The target is thioredoxin from Mycoplasmatota: MLKELNKEQVLQEIQTGKPKLLVFYAQWCGPCRMYKSSLEEIASKDGLDVLRVDIDAHKEFAGEAGVQSIPFSQVYNNGKLVKQFTGFKPYEVLKQDVQEILK

The starting antibody Fv, with its heavy chain (HC) and light chain (LC) each numbered sequentially: VH: EVQLVESGAEVKKPGSSVKVSCKASGYTFTDYDMHWVRQAPGQGLEWMGGIVIELDKAYYAQKFQGRVTITADESTSTAYMELSSLRSEDTAVYYCARLVDNNHYYMDVWGQGTTVTVSS VL: QSALTQPASVSGSLGQSVTISCTGTSSDFKNLRLVSWYQQHPGKAPNLMIYESFRGSGVSNRFSGSKSGNTASLTISGLQAEDEADYYCSSRALSPEIVFGGGTKLTVL

Predicted structure:
């Protein structure tokens, strides 16, 4: 379940305390397009809530989040940022990197 | 062999339009983005715009916004760049280039260039 | 003015080494991340030489690329007559816009 959100909506999702994967992307970004299938797979197979933010539509929020390259991923658990990374990851790599918050 | 072959040279009058084609072969056309770069005589390379062929979505340099249209025809593996309201300053060589964007970023294959001359 | 600055010209003697710089001049390019280098002979299309620290297909190992902070460098060792050409760096920030440096004319003496 990939959700296309603005800043306010992202903050509300994080405040639930449930595990979230927040991804900053753009449509012109090749690796971002490759990453989408991995995100869909972890959302469907592992039930991880994936939140997506288009940096072209949300430039200020991307700046506040410290985005310097895309795709940019932030992992939240219990309302707190616990991990972040850049670049496309295949599903199996992504799952390993976030395995601890899935349990 | 990966190739990009552009249409032939054009001579145009001010105020008219030009449409340059770029035919791709040797690879899956929709797997890569196509970009257009021009070079005026004695000048450097200038990015005009590009198209994400997979999404049929084009992006343009601010300078050319409103005058340039970039399209692609998947059935013929051909990209097009159309520049309207031509001026003498648009005299240049127009290149198409395939963009590789996969955590690395580079234009690995270029067309041979299309000379467009704008004169009255 | 381009957001990427290159020297207008560089020269070196046969067999020597030269380095061509590419410097980001805006906040968007303070940390050059993804830089590619292109060689262009007169009347010819540009040809990919370097992307980041990797060589393009078929490119001689006399060509190498590096970067530090807001500056990327192309180094050509063992200069040969055919290395005389124009050289362009290119990069992209968080924008669909692709930027090229102004170009550097390499003269082999």

Every structure and every verdict on binding here comes from computation, not from experiment.

Q: LC A93, in CDR-L3, only grazes target W28. True or false: LC A93G is predicted to make the antibody a weaker binder.

A: False, it is predicted to bind more strongly, and this variant becomes the running best. Glycine also just grazes target W28, but neighboring LC R92 gains a hydrogen bond to that residue's backbone. Glycine's flexibility may let the loop settle into a better position.

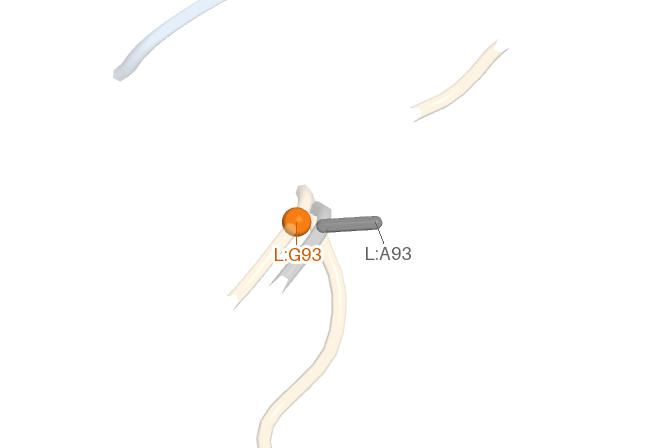
LC A93G, with the old residue in gray and the new in orange; target residues, blue in close-ups, are too distant to appear here. Each close-up shows one of several predicted models, with close polar atoms joined by dashes; the text follows the consensus of the predictions, so the two can differ.

Q: HC Y59, in CDR-H2, rests against target W28. Would HC Y59M be expected to mature affinity?

A: No, predicted affinity erodes, so tyrosine stays. Methionine still lies against target W28, but the hydrogen bond from LC R92 is lost. A flexible side chain probably supports the tryptophan less well than a flat aromatic ring does.

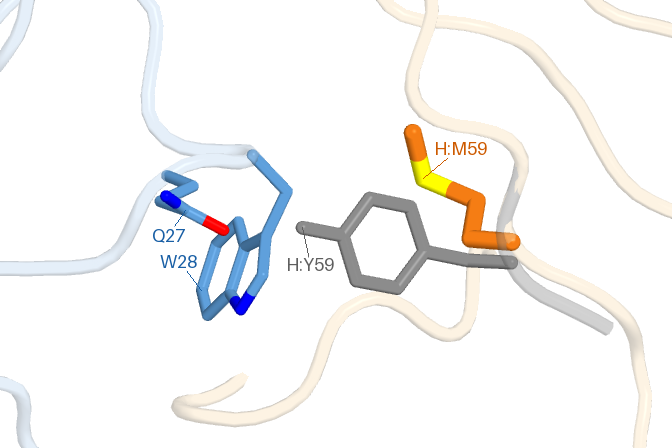
HC Y59M, shown with target Q27 and W28.

Q: HC Y59L puts a branched side chain in place of the same tyrosine beside target W28. Is its modelled effect on affinity enhancing, neutral or detrimental?

A: Detrimental in the model, and the running best stands. Like methionine, leucine keeps contact with target W28 while the LC R92 hydrogen bond disappears. Hydrophobic character alone seems unable to replace tyrosine's broad ring.

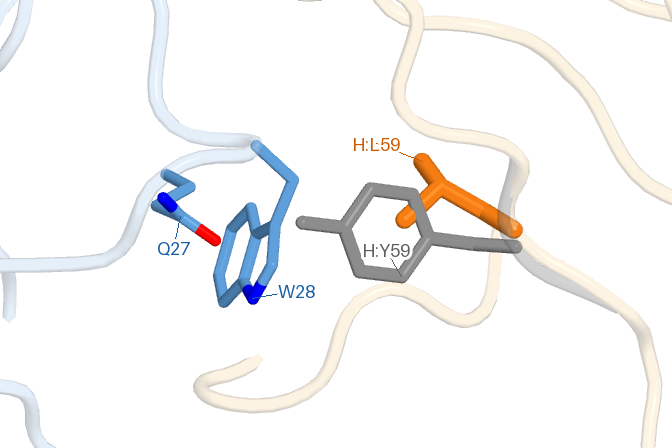
HC Y59L, shown with target Q27 and W28.

Q: LC R92, in CDR-L3, lies against target W28 and hydrogen-bonds to its backbone. Is it true that LC R92H would leave predicted binding unaffected?

A: No, predicted binding drops sharply, and arginine is kept. Histidine still touches target W28 but makes no hydrogen bond to it. LC R33, in CDR-L1, gains contact with target Q68 and a hydrogen bond to its backbone, which does not make up the loss. Arginine's long reach and positive charge, well suited to an electron-rich tryptophan ring, may be what the shorter, mostly neutral histidine lacks.

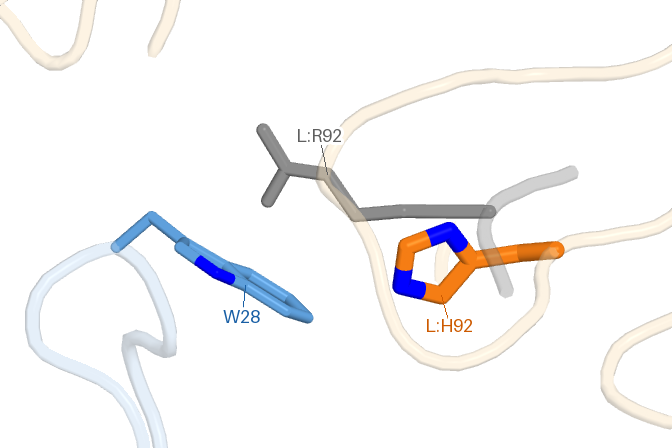
LC R92H, shown with target W28.

Q: HC Y105, in CDR-H3, makes no consistent contact with the target. Is there any predicted binding benefit from HC Y105L?

A: Yes, a benefit is predicted, and the change joins LC A93G in the running best. Leucine makes no consistent contact either, and the hydrogen bond from LC R92 to target W28 is lost, so the contacts do not explain the gain. The result does suggest that this bond is dispensable, and that losing it need not be why the earlier variants fall behind.

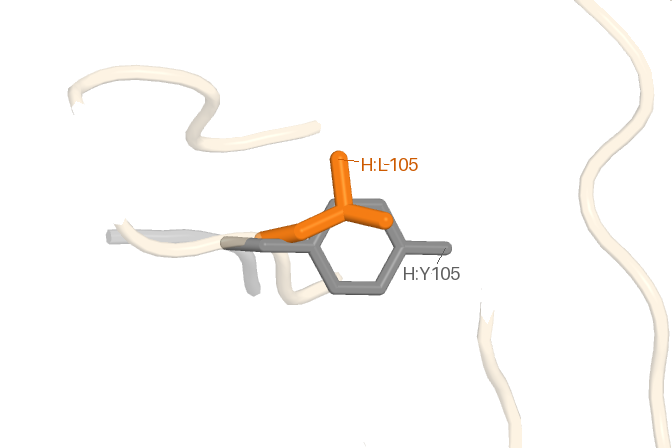
HC Y105L, with no target residue near enough to be drawn.

Q: In this new running best, HC Y59 still sits against target W28. True or false: making HC Y59L here weakens predicted binding.

A: True, predicted binding becomes much weaker, and tyrosine is again retained. Leucine still meets target W28, and this time there is no LC R92 hydrogen bond to lose. That strengthens the inference that the tyrosine itself matters, probably through the fit of its ring.

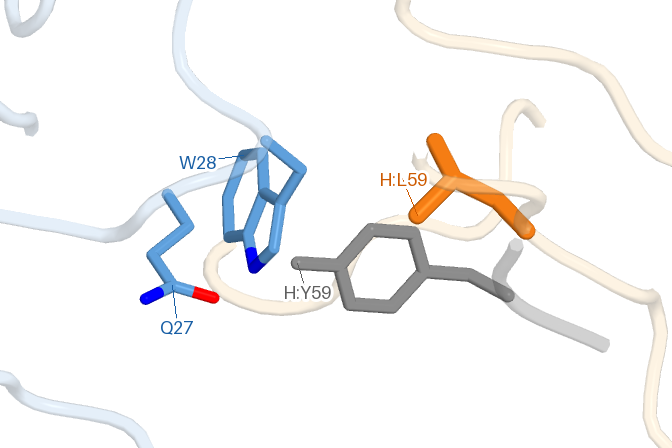
HC Y59L in the design carrying HC Y105L, shown with target Q27 and W28.

Q: LC F54, in CDR-L2, has no lasting contact with the target. Would LC F54K count as an affinity-maturing change in the model?

A: No, modelled affinity stays about flat, and the change is not carried forward. Lysine finds no lasting contact either. The position probably tolerates a swap from aromatic to charged because it lies outside the interface.

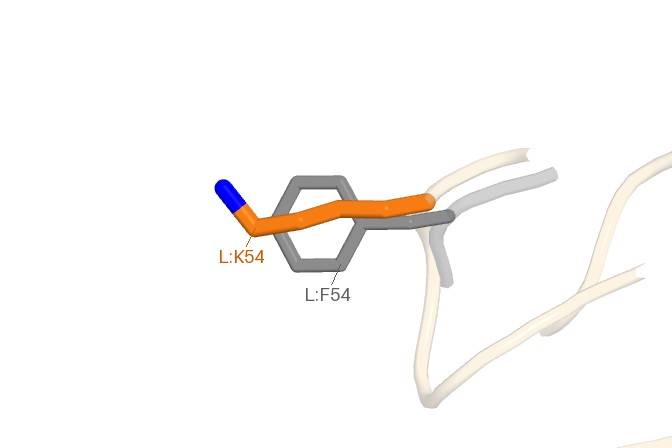
LC F54K, with no target residue near enough to be drawn.

Q: LC R92 now leans on target W28 without the hydrogen bond. How should the computed effect of LC R92Y on affinity be classified: enhancing, neutral or detrimental?

A: The computed effect is strongly detrimental, so arginine stays. No reliable bound arrangement emerges, which leaves tyrosine's contacts unknown. With histidine and tyrosine both faring badly, a ring seems a poor substitute for arginine's flexible, charged side chain.

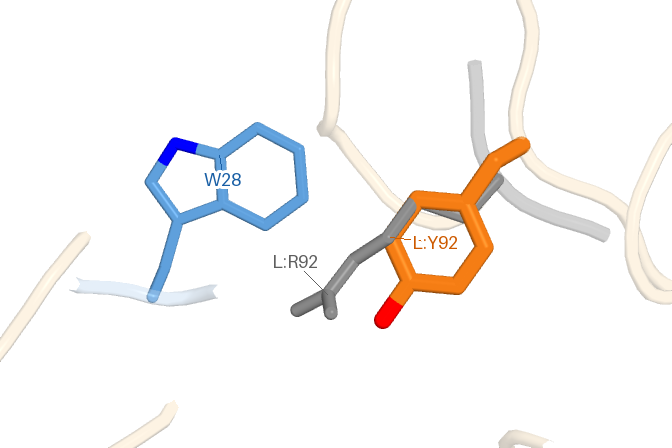
LC R92Y laid onto the running best's pose, shown with target W28.

Q: LC P96, in CDR-L3, also sits against target W28. Would LC P96R leave predicted binding unaffected?

A: No, predicted binding falls steeply, and proline is kept. The antibody cannot be placed on the target with confidence, so no new contacts can be assigned. A long, charged arginine may crowd the space beside target W28, and removing proline may also loosen the loop.

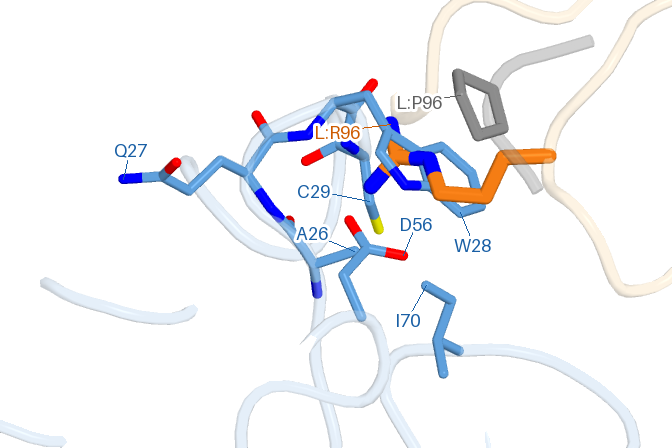
LC P96R laid onto the running best's pose, shown with target A26, Q27, W28, C29, D56 and I70.

Q: LC L94, in CDR-L3, nestles among target loop residues I55, V67, Q68, S69 and I70. Is any binding benefit expected from LC L94V?

A: None. It is predicted to be a large liability, and leucine stays. Valine keeps target V67 and Q68 but loses I55, S69 and I70. It is hydrophobic like leucine but one carbon shorter, and apparently cannot reach across this largely nonpolar patch.

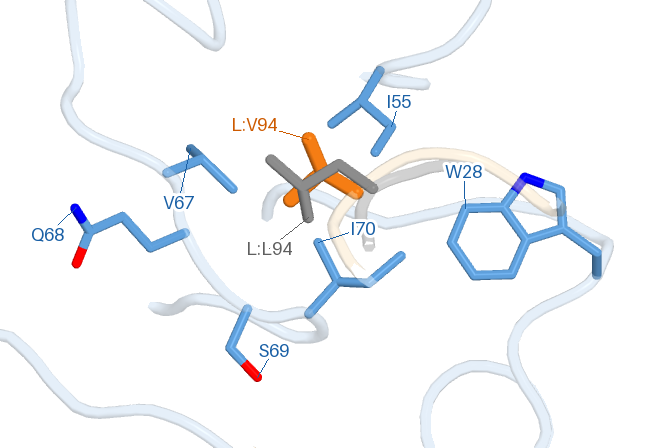
LC L94V, shown with target W28, I55, V67, Q68, S69 and I70.

Q: LC L94R replaces the same leucine, which touches target I55 and V67 through I70, with a longer, charged residue. True or false: the variant is a weaker binder in the model.

A: True, it is modelled as far weaker, and the running best is unchanged. The complex is too uncertain for arginine's contacts to be read. A likely cause is the cost of pulling a charge out of water and setting it among isoleucine and valine side chains.

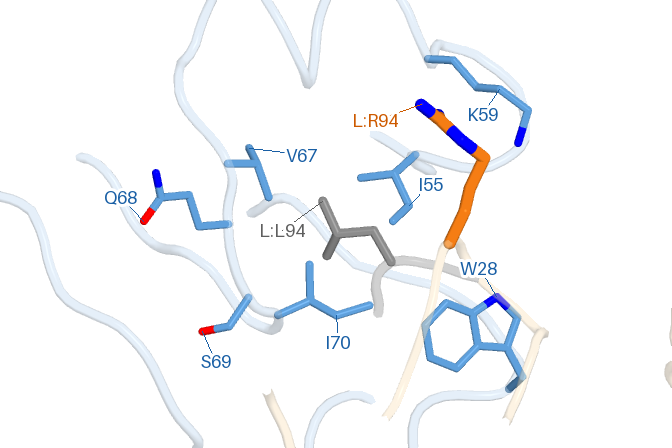
LC L94R laid onto the running best's pose, shown with target W28, I55, K59, V67, Q68, S69 and I70.

Q: LC L94F puts an aromatic ring where leucine meets target I55 and V67 through I70. Is this predicted to be an affinity-maturing change?

A: No, it erodes predicted affinity, though less than valine or arginine does, and leucine remains. Phenylalanine holds only target V67 and Q68, which suggests that its rigid ring fits the patch less well than leucine's branched tip. Valine keeps those same partners, so the contacts alone do not explain the milder loss.

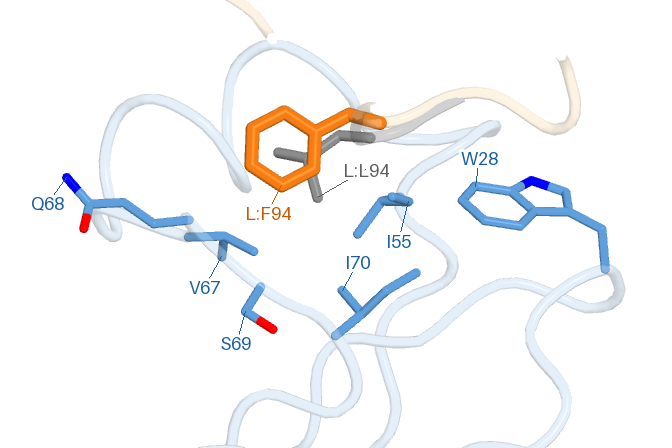
LC L94F, shown with target W28, I55, V67, Q68, S69 and I70.

Q: LC S95, in CDR-L3, only brushes target W28. Is the predicted effect of LC S95F on affinity enhancing, neutral or detrimental?

A: It is predicted to be severely detrimental, and serine is kept. The model settles on no dependable binding position, so the new contacts are unknown. Serine lies between LC L94 and LC P96, which both engage the target, and a bulky ring here may push them out of place.

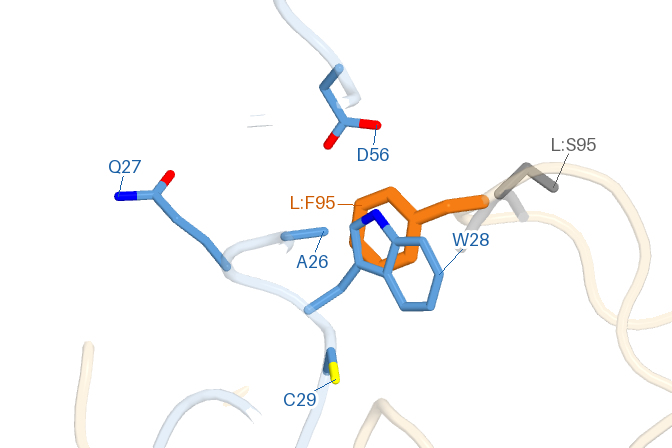
LC S95F laid onto the running best's pose, shown with target A26, Q27, W28, C29 and D56.

Q: HC N103, in CDR-H3, makes glancing contact with target P31, G87 and F88. Is it true that HC N103G would leave modelled binding unaffected?

A: No, modelled binding rises, and the change enters the running best. Glycine retains only a light touch on target P31, which sits in a helix. No new contact accounts for the gain. Glycine may ease the bend of the loop, or remove a polar group that has no good partner.

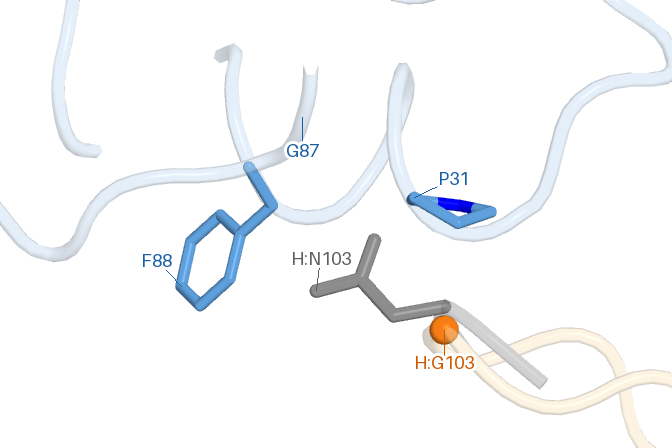
HC N103G, shown with target P31, G87 and F88.

Q: LC P96 still rests on target W28. Does LC P96I bring any predicted binding benefit?

A: None, it is a predicted liability, and proline stays. Isoleucine also rests on target W28, so no lost contact explains the drop. Since arginine fares poorly here too, proline's compact ring and its restraint on the backbone may be what this position needs.

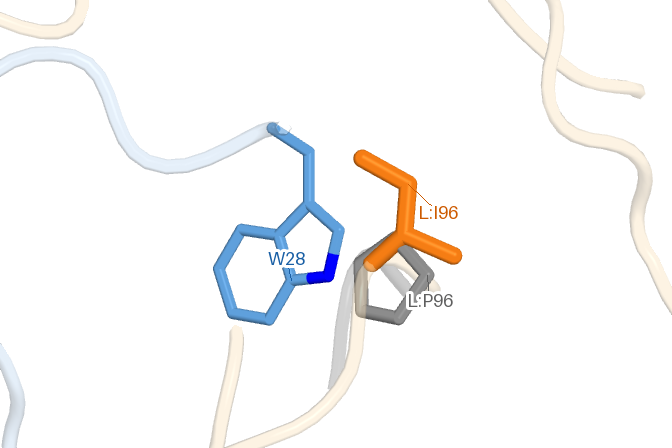
LC P96I, shown with target W28.

The best design overall carries LC A93G, HC Y105L and HC N103G. It is predicted to bind far better than the starting antibody, and its interface is modelled with confidence.

Its sequence is: VH: EVQLVESGAEVKKPGSSVKVSCKASGYTFTDYDMHWVRQAPGQGLEWMGGIVIELDKAYYAQKFQGRVTITADESTSTAYMELSSLRSEDTAVYYCARLVDNGHLYMDVWGQGTTVTVSS VL: QSALTQPASVSGSLGQSVTISCTGTSSDFKNLRLVSWYQQHPGKAPNLMIYESFRGSGVSNRFSGSKSGNTASLTISGLQAEDEADYYCSSRGLSPEIVFGGGTKLTVL

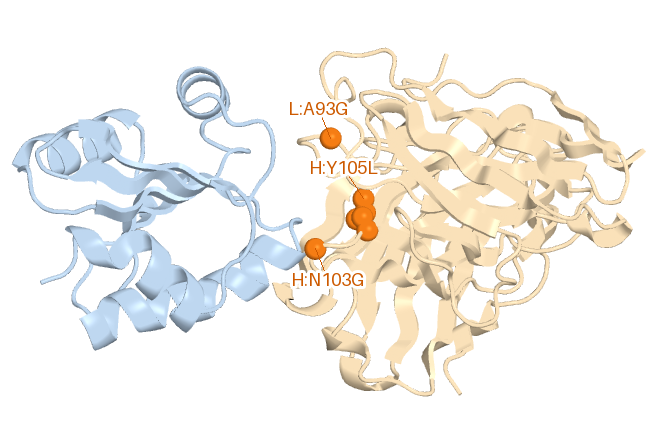
The whole final complex, with the target in pale blue, the antibody in pale orange and the side chains that differ from the start as orange spheres.

The predictions favor a binder that surrounds target W28 with an aromatic tyrosine at HC 59, a long, positively charged arginine at LC 92 and a compact proline at LC 96. At LC 94 they favor leucine, which spans target I55 and V67 through I70. In the final model, the acidic HC D33 and HC E54 also form salt bridges with target R33. The nonpolar HC V52 and HC L55 lie against that same arginine, HC L55 reaches target Q27, and HC D101 hydrogen-bonds to the backbone of target G30. No variant alters these last five antibody positions, so their preferences are inferred from contacts alone.

The predicted gains come from smaller residues at loop positions with little or no target contact: glycine at LC 93 and HC 103, and leucine at HC 105. The predictions argue against trading the HC Y59 ring for a nonaromatic chain, putting a ring at LC 92, adding bulk at LC 95, replacing LC P96, or making LC L94 shorter, aromatic or charged. Overall, they favor keeping the side chains that fit target W28 and the nearby hydrophobic patch, and trimming the loops at the edge of the interface.